# Mutating a minibinder against a Rhodospirillales membrane protein

The target is a membrane protein from Rhodospirillales, possibly just one domain of it.

Target sequence: MQWTWDDTKDRRNRAKHGLPLSMGEVGLNDPLAISVPDPHPDGDRWISICAVGGRTVVVVHTWPDDGDREEAVGRIISVRPATSHERKRYEDGG

Starting binder sequence: NRKIRKKYRRKLLANLRKLIAAMDRVVEEHPELREAYKEILALYKKSSTDESLEEVRRMLRRMIMAALRGKPPEVVDKVRAWVRRFQ

Predicted complex (target, then binder):
């Protein structure tokens, strides 16, 4: 799975949340990540609670149906800090 | 909805493969977890429903999390209790 993102969205995410979208790529490699579908008119949307360097973040991203292939490409849409409730959910296993 | 459930199941199986790869590393550092891990793998091979696969996922996640916190004996006890429920 390879990850990409829109530079304009990266700038917006940094301004809004203080985090780069590239942090989402690190988080999505976390085998402990908890992912749930996030229904959206454009279709393929997911919310993942991930750990990055001792921090817990929430990543909104696409996840193509054949995303287990090495050449598959997903998009990172946003990255924000997890709330205390979301961090507890990550630690408790969903 | 069957399309969403099929996509979820594929993602669940992919996550299980990642968790197994992580557990292979964990048991090298925590050999006391090998017996519990073998029991979970045996249950994984017999798992046929999304619910049973989710249980395997949760147990693997808990073992890895416990190893990161240095509490392997508590995880072993929880795994054995879970296995008894399925036998």
């Amino acid at each position: 799975m390879q990850w990409t993102w829109d530079d304009t969205k990266d700038r917006r995410n940094r301004a809004k949340h203080g985090l780069p979208l590239s942090m989402g790529e690190v988080g999505l490699n976390d085998p402990l990540a908890i992912s749930v579908p996030d229904p959206h008119p454009d279709g393929d949307r997911w919310i993942s609670i991930c750990a990055v360097g001792g921090r817990t973040v929430v990543v909104v991203h696409t996840w193509p149906d054949d995303g287990d292939r090495e050449e598959a490409v997903g998009r990172i849409i946003s990255v924000r800090p997890a709330t205390s409730h979301e961090r507890k959910r990550y630690e408790d296993g969903g | 909805n069957r399309k969403i459930r099929k996509k979820y199941r594929r993602k669940l199986l992919a996550n299980l493969r990642k968790l197994i790869a992580a557990m292979d590393r964990v048991v090298e550092e925590h050999p006391e977890l090998r017996e519990a891990y073998k029991e979970i793998l045996a249950l994984y091979k017999k798992s046929s429903t999304d619910e049973s696969l989710e249980e395997v996922r949760r147990m693997l996640r808990r073992m890895i999390m416990a190893a990161l916190r240095g509490k392997p004996p508590e995880v072993v006890d929880k795994v054995r209790a879970w296995v008894r429920r399925f036998q």

All structures and outcomes below come from a structure prediction model, and real binding may differ.

## Step 1: R61K + M65R

R61K + M65R, in helix 3 of the starting template, made a far poorer predicted binder. R61 had hydrogen-bonded to the backbone of target L32 and Y90 and lain against L32 and I34, while M65 touched target L32 and E91. The mutant could not be placed reliably. Lysine offers fewer hydrogen-bond donors than arginine, and R65 would bring charge beside a leucine, so either could be responsible.

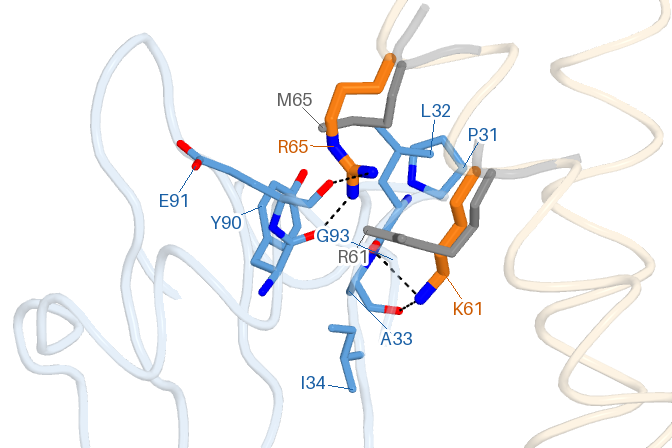
R61K + M65R near target L32, I34, Y90 and E91, with old side chains gray, new ones orange and target residues blue. Each close-up shows one of several predicted models, with close polar atoms joined by dashes; the discussion ignores those that don't recur across predictions.

## Step 2: I64W

With I64W, in helix 3, predicted affinity decreased. Isoleucine had rested on target L32. Tryptophan reached P31 as well, and binder A22 also met P31, but binder K7 lost its hydrogen bond to the target W63 backbone. The bulky ring may have shifted the binder.

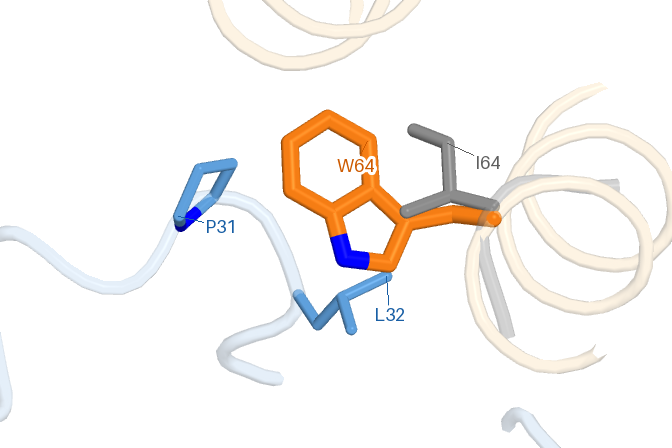
I64W beside target P31 and L32.

## Step 3: M65D

M65D was predicted to be very harmful. Methionine's contacts with target L32 and E91 gave way to a complex with no dependable arrangement. A short, negative side chain probably suits neither the greasy leucine nor the like-charged glutamate.

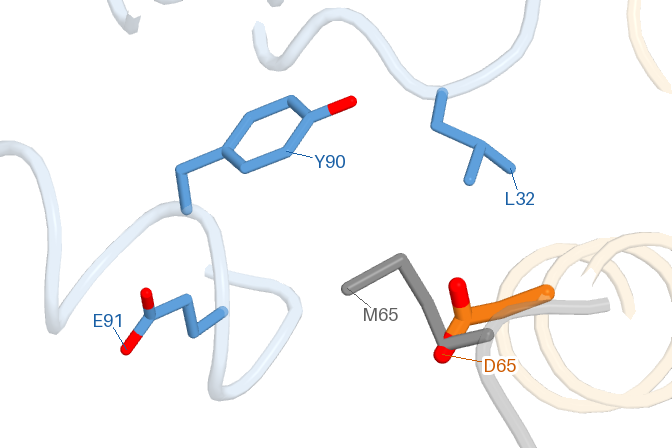
M65D with target L32, Y90 and E91.

## Step 4: L16I

L16I, in helix 1, gave a better predicted binder and became the template. Neither side chain touched the target consistently, and salt bridges from binder K7 to target D65 and binder R17 to target D68 disappeared. The contacts do not explain the gain.

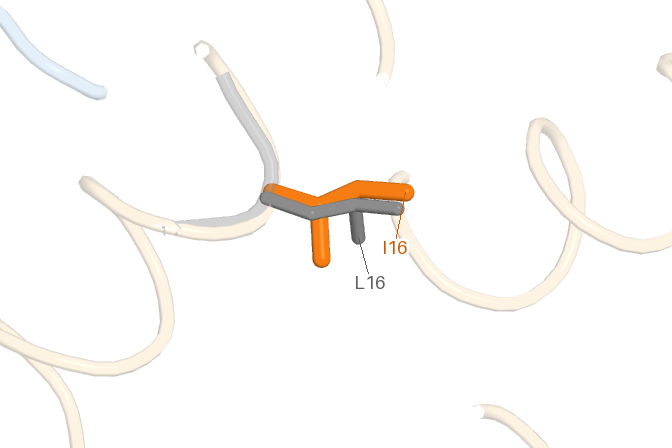
L16I, with no target residue near enough to be drawn.

## Step 5: N15Q

N15Q, in helix 1, left the binder less likely to bind, by the model. Asparagine had hydrogen-bonded to the target P31 backbone, whereas the longer glutamine leaned on target W63. The salt bridge to target D65 also passed from binder R10 to K7. Losing the backbone bond may have been the cost.

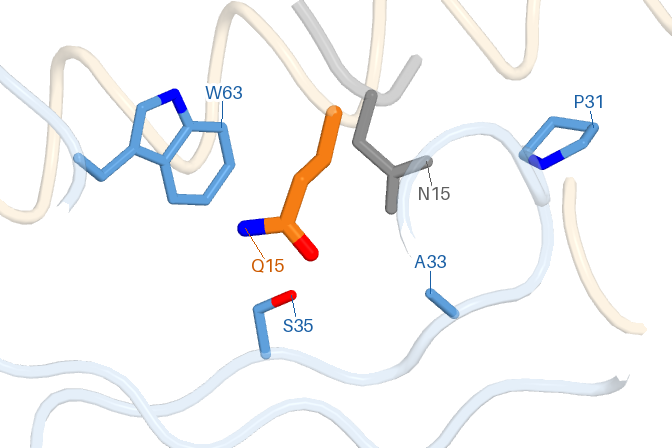
N15Q among target P31, A33, S35 and W63.

## Step 6: K7Q + L19R

Predicted affinity fell sharply with K7Q + L19R, both in helix 1. Q7 kept the bond to the target W63 backbone and hydrogen-bonded to D65, but lacked lysine's salt bridge to D44 and its packing on W46. R19 stayed against target P31 and added a backbone bond there. Binder Y8 lost target P37 and W46, and binder R10 lost its salt bridge, although binder K11 and R17 gained polar contacts. Removing charge beside the aspartates is a plausible cause, but neither mutation was tested alone.

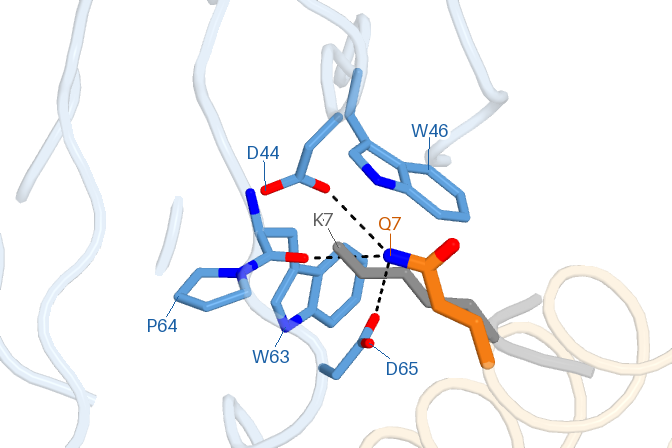
K7Q with target D44, W46, W63 and D65.

## Step 7: L19R + M65A

L19R + M65A also produced a much poorer predicted binder. L19 had covered target P31 and M65 had covered target L32 and E91, and without them the model found no convincing placement. Both mutations removed hydrophobic side chains from the same patch, so their effects could not be separated.

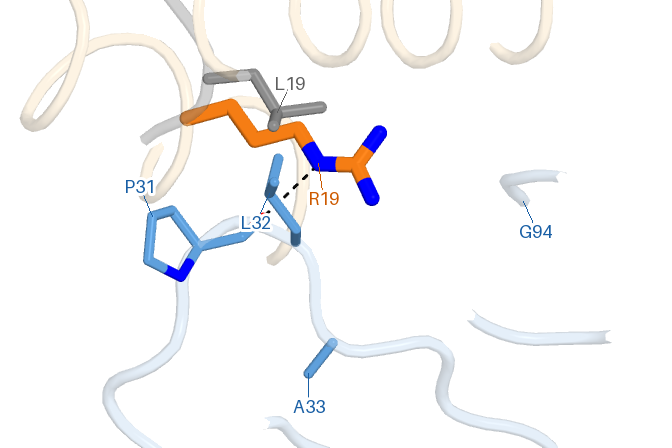
L19R near target P31, L32 and A33.

## Step 8: R62L

R62L, in helix 3, was predicted to be harmless but brought no gain, so the template kept arginine. R62 had no lasting target contact and leucine only grazed target E91, while binder K7 regained its salt bridge to target D65. Position 62 seemed to contribute little in this template.

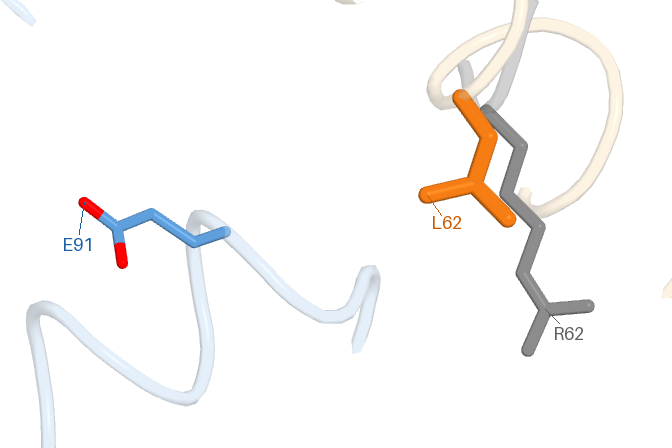
R62L beside target E91.

## Step 9: K7H

K7H lowered predicted affinity. Histidine preserved packing on target W46 and D65 and the bond to the W63 backbone, but lost the D44 salt bridge and the P64 contact. Being shorter and mostly uncharged, it is probably an inferior partner for this acidic loop.

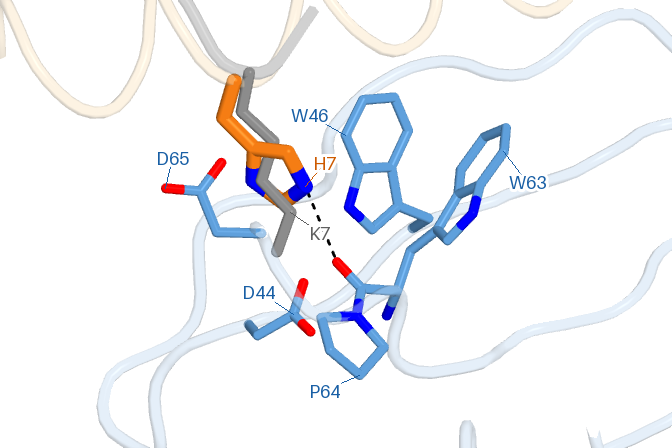
K7H with target D44, W46, W63 and D65.

## Step 10: R10K + L19A

R10K + L19A, in helix 1, made binding much less likely, by the model. K10 only brushed target D65, with which arginine had formed a salt bridge, and A19 scarcely reached target P31. Binder K7 picked up the D65 bridge, and binder A14 and A22 gained small contacts. However, K7 lost its hold on target W46 and W63, and binder K11 lost its bond to the target P64 backbone. The damage could have come from either mutation.

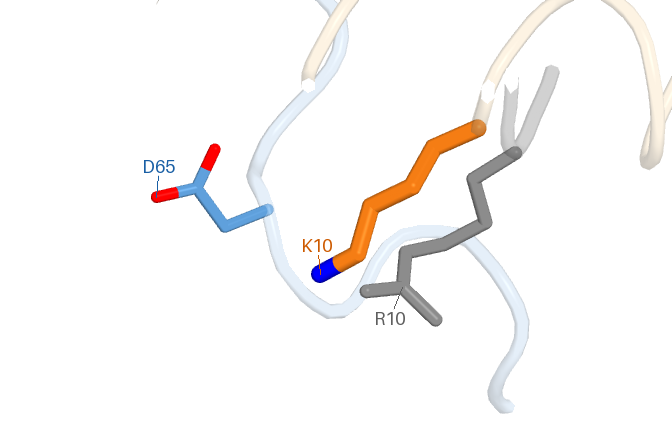
R10K beside target D65.

## Step 11: K11R

K11R, in helix 1, gave a poorer predicted binder. Like lysine, arginine lay against target W46 and W63 and bonded to the P64 backbone. It added a bond to the W63 backbone, but binder K7 lost its own bond there and binder Y8 left W46. The larger head group may have crowded its neighbours.

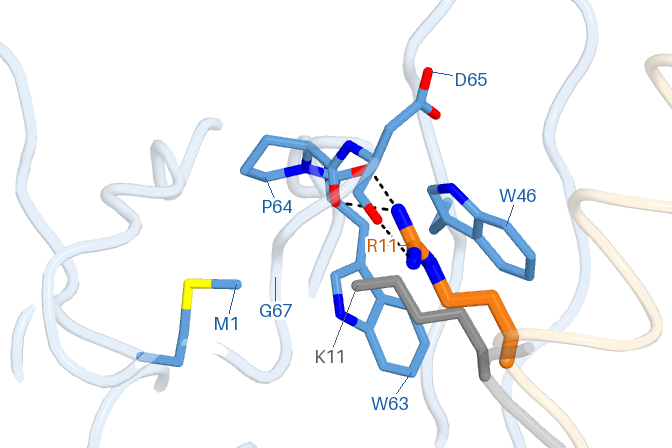
K11R among target W46, W63 and P64.

## Step 12: R10Y

The model predicted R10Y to be harmful. Arginine's salt bridge to target D65 vanished, and tyrosine found no regular partner. Binder K7 bridged to D65 instead, yet the result suggests that positive charge at position 10 was useful too.

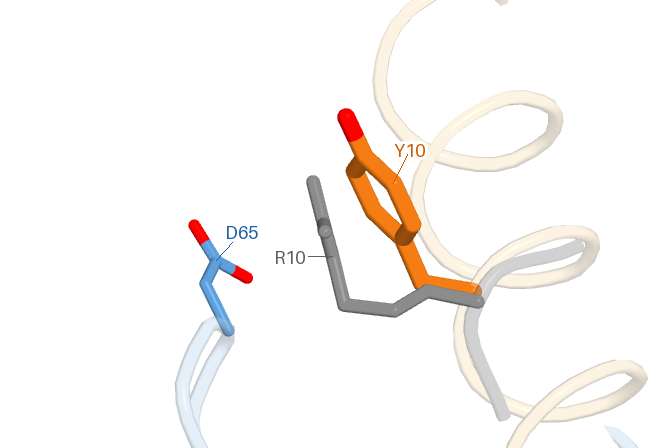
R10Y near target D65.

## Step 13: R57Q

Predicted affinity decreased with R57Q, in helix 3. Arginine had only skimmed target I34 and G93, and glutamine made no consistent contact. Binder N15 also lost its bond to the target P31 backbone, so the effect may have been indirect.

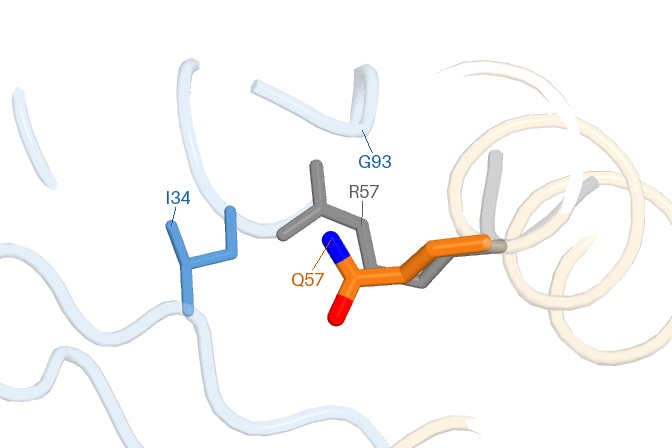
R57Q near target I34 and G93.

## Step 14: A22I

A22I, in helix 1, increased predicted affinity and was carried into the template. Alanine had not reliably reached the target, whereas isoleucine settled on target P31, taking over from binder L19. In helix 3, R58 now met target G93 and R62 bonded to the target D92 backbone. A larger hydrophobic side chain probably fitted the proline ring better.

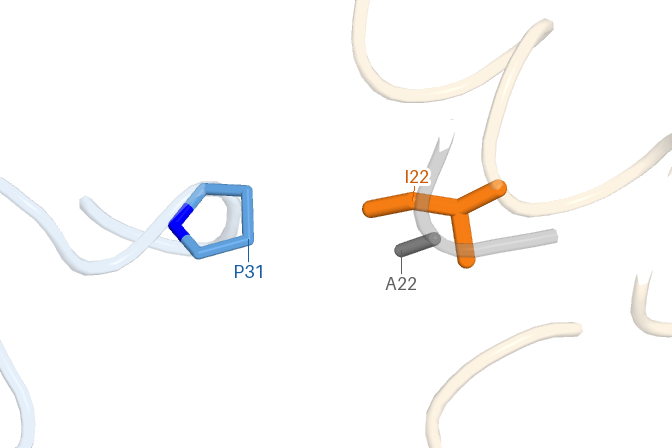
A22I beside target P31.

## Step 15: R58A + R62L

R58A + R62L, in helix 3, yielded a better predicted binder, which became the template. A58 retained the contact with target G93. L62 replaced arginine's hydrogen bond with packing against target D92 and G93, and binder L19 returned to target P31. Smaller nonpolar side chains may sit more snugly against the target's tail. R62L alone had been neutral in an earlier template, but R58A was never tested alone, so the credit belongs to the pair.

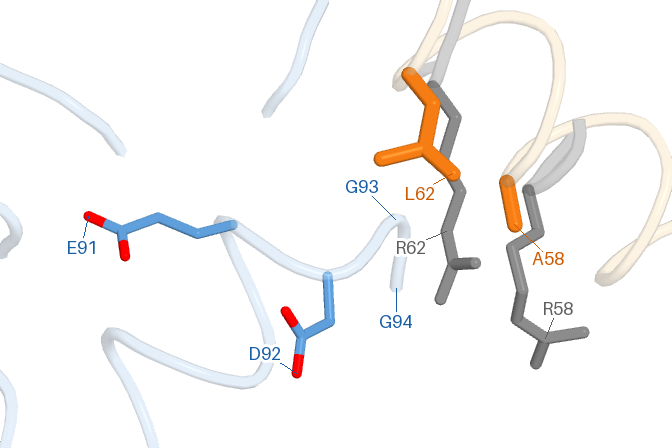
R58A + R62L along target E91, D92, G93 and G94.

## Step 16: K11F + L62T

K11F + L62T was predicted to be severely harmful. F11 touched target S35, W46 and W63, but its ring could not reproduce lysine's bond to the P64 backbone. T62 lost leucine's contacts with target D92 and G93. In addition, binder R10 traded its salt bridge for a bond to the target D65 backbone, binder A58 lost target G93, and binder R61 lost its bond to that glycine. Both helices lost contacts, leaving each mutation's share unknown.

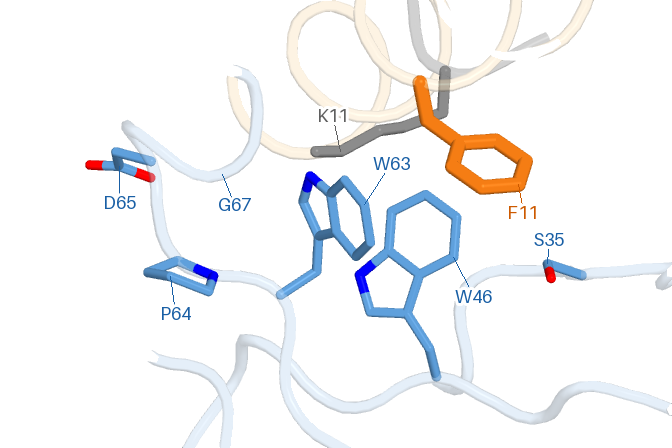
K11F among target S35, W46, W63 and P64.

## Step 17: R10K + N15Q

R10K + N15Q left predicted affinity essentially unchanged and was not kept. K10 again made only marginal contact with target D65, but Q15 now bonded to the backbone of target P31 and A33. Unlike in step 5, glutamine preserved asparagine's P31 bond, which may explain why it was tolerated.

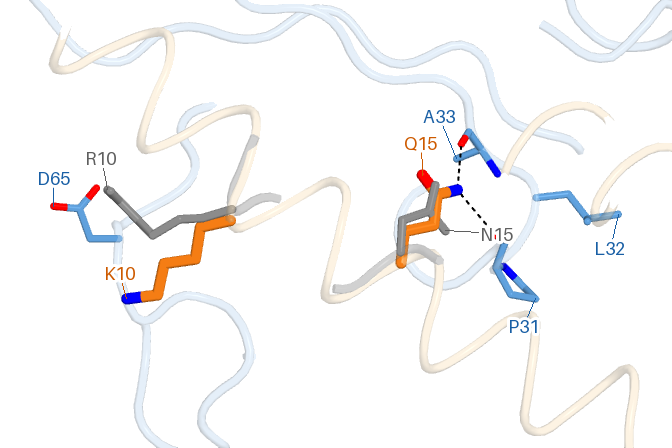
R10K + N15Q with target P31, A33 and D65.

## Step 18: R61E

With R61E, the binder was far less likely to bind, by the model. Arginine had bonded to the backbone of target L32, Y90 and G93 while lying against L32, I34 and G93. Glutamate cannot donate hydrogen bonds to backbone carbonyls, which probably explains why no trustworthy complex emerged.

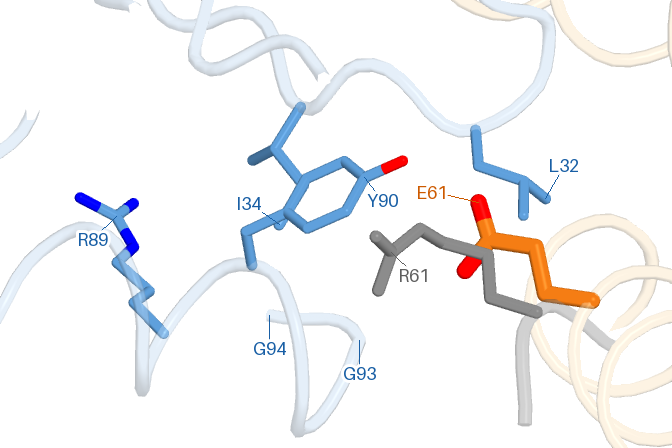
R61E among target L32, I34, Y90 and G93.

## The resulting design

The best design carried L16I + A22I + R58A + R62L. It was a far better predicted binder than the start, with a confidently modelled interface.

Final binder sequence: NRKIRKKYRRKLLANIRKLIAIMDRVVEEHPELREAYKEILALYKKSSTDESLEEVRAMLRLMIMAALRGKPPEVVDKVRAWVRRFQ

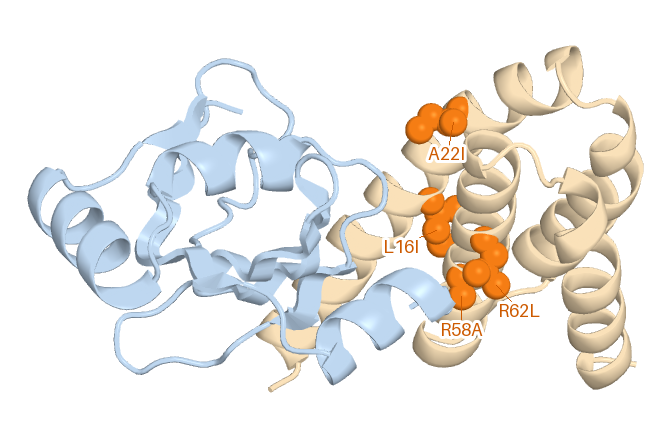
The final complex, with the target pale blue, the binder pale orange and side chains that differ from the start as orange spheres.

## What this target wants from a binder

Around target D44, D65, W46 and W63, the predictions favor long, positive side chains on binder helix 1: lysine at 7 and 11, and arginine at 10, where lysine was tolerated in one pairing. Binder I4 and Y8 cover target P37, and position 15 appears to need an amide that reaches the P31 backbone.

Over target P31 and L32, they favor aliphatic side chains at binder 19, 22 and 64, with methionine at 65 beside target E91. Binder R61 seems to anchor helix 3 through backbone hydrogen bonds, with A58 and L62 against the target's tail. I16 and R57 were also preferred, for less obvious reasons.

The predictions argue against acidic residues at binder 61 or 65, against rings at 7, 10 or 64, and against enlarging K11. Every design that shortened or charged L19 or M65 also fared much worse in the model, though usually alongside another mutation.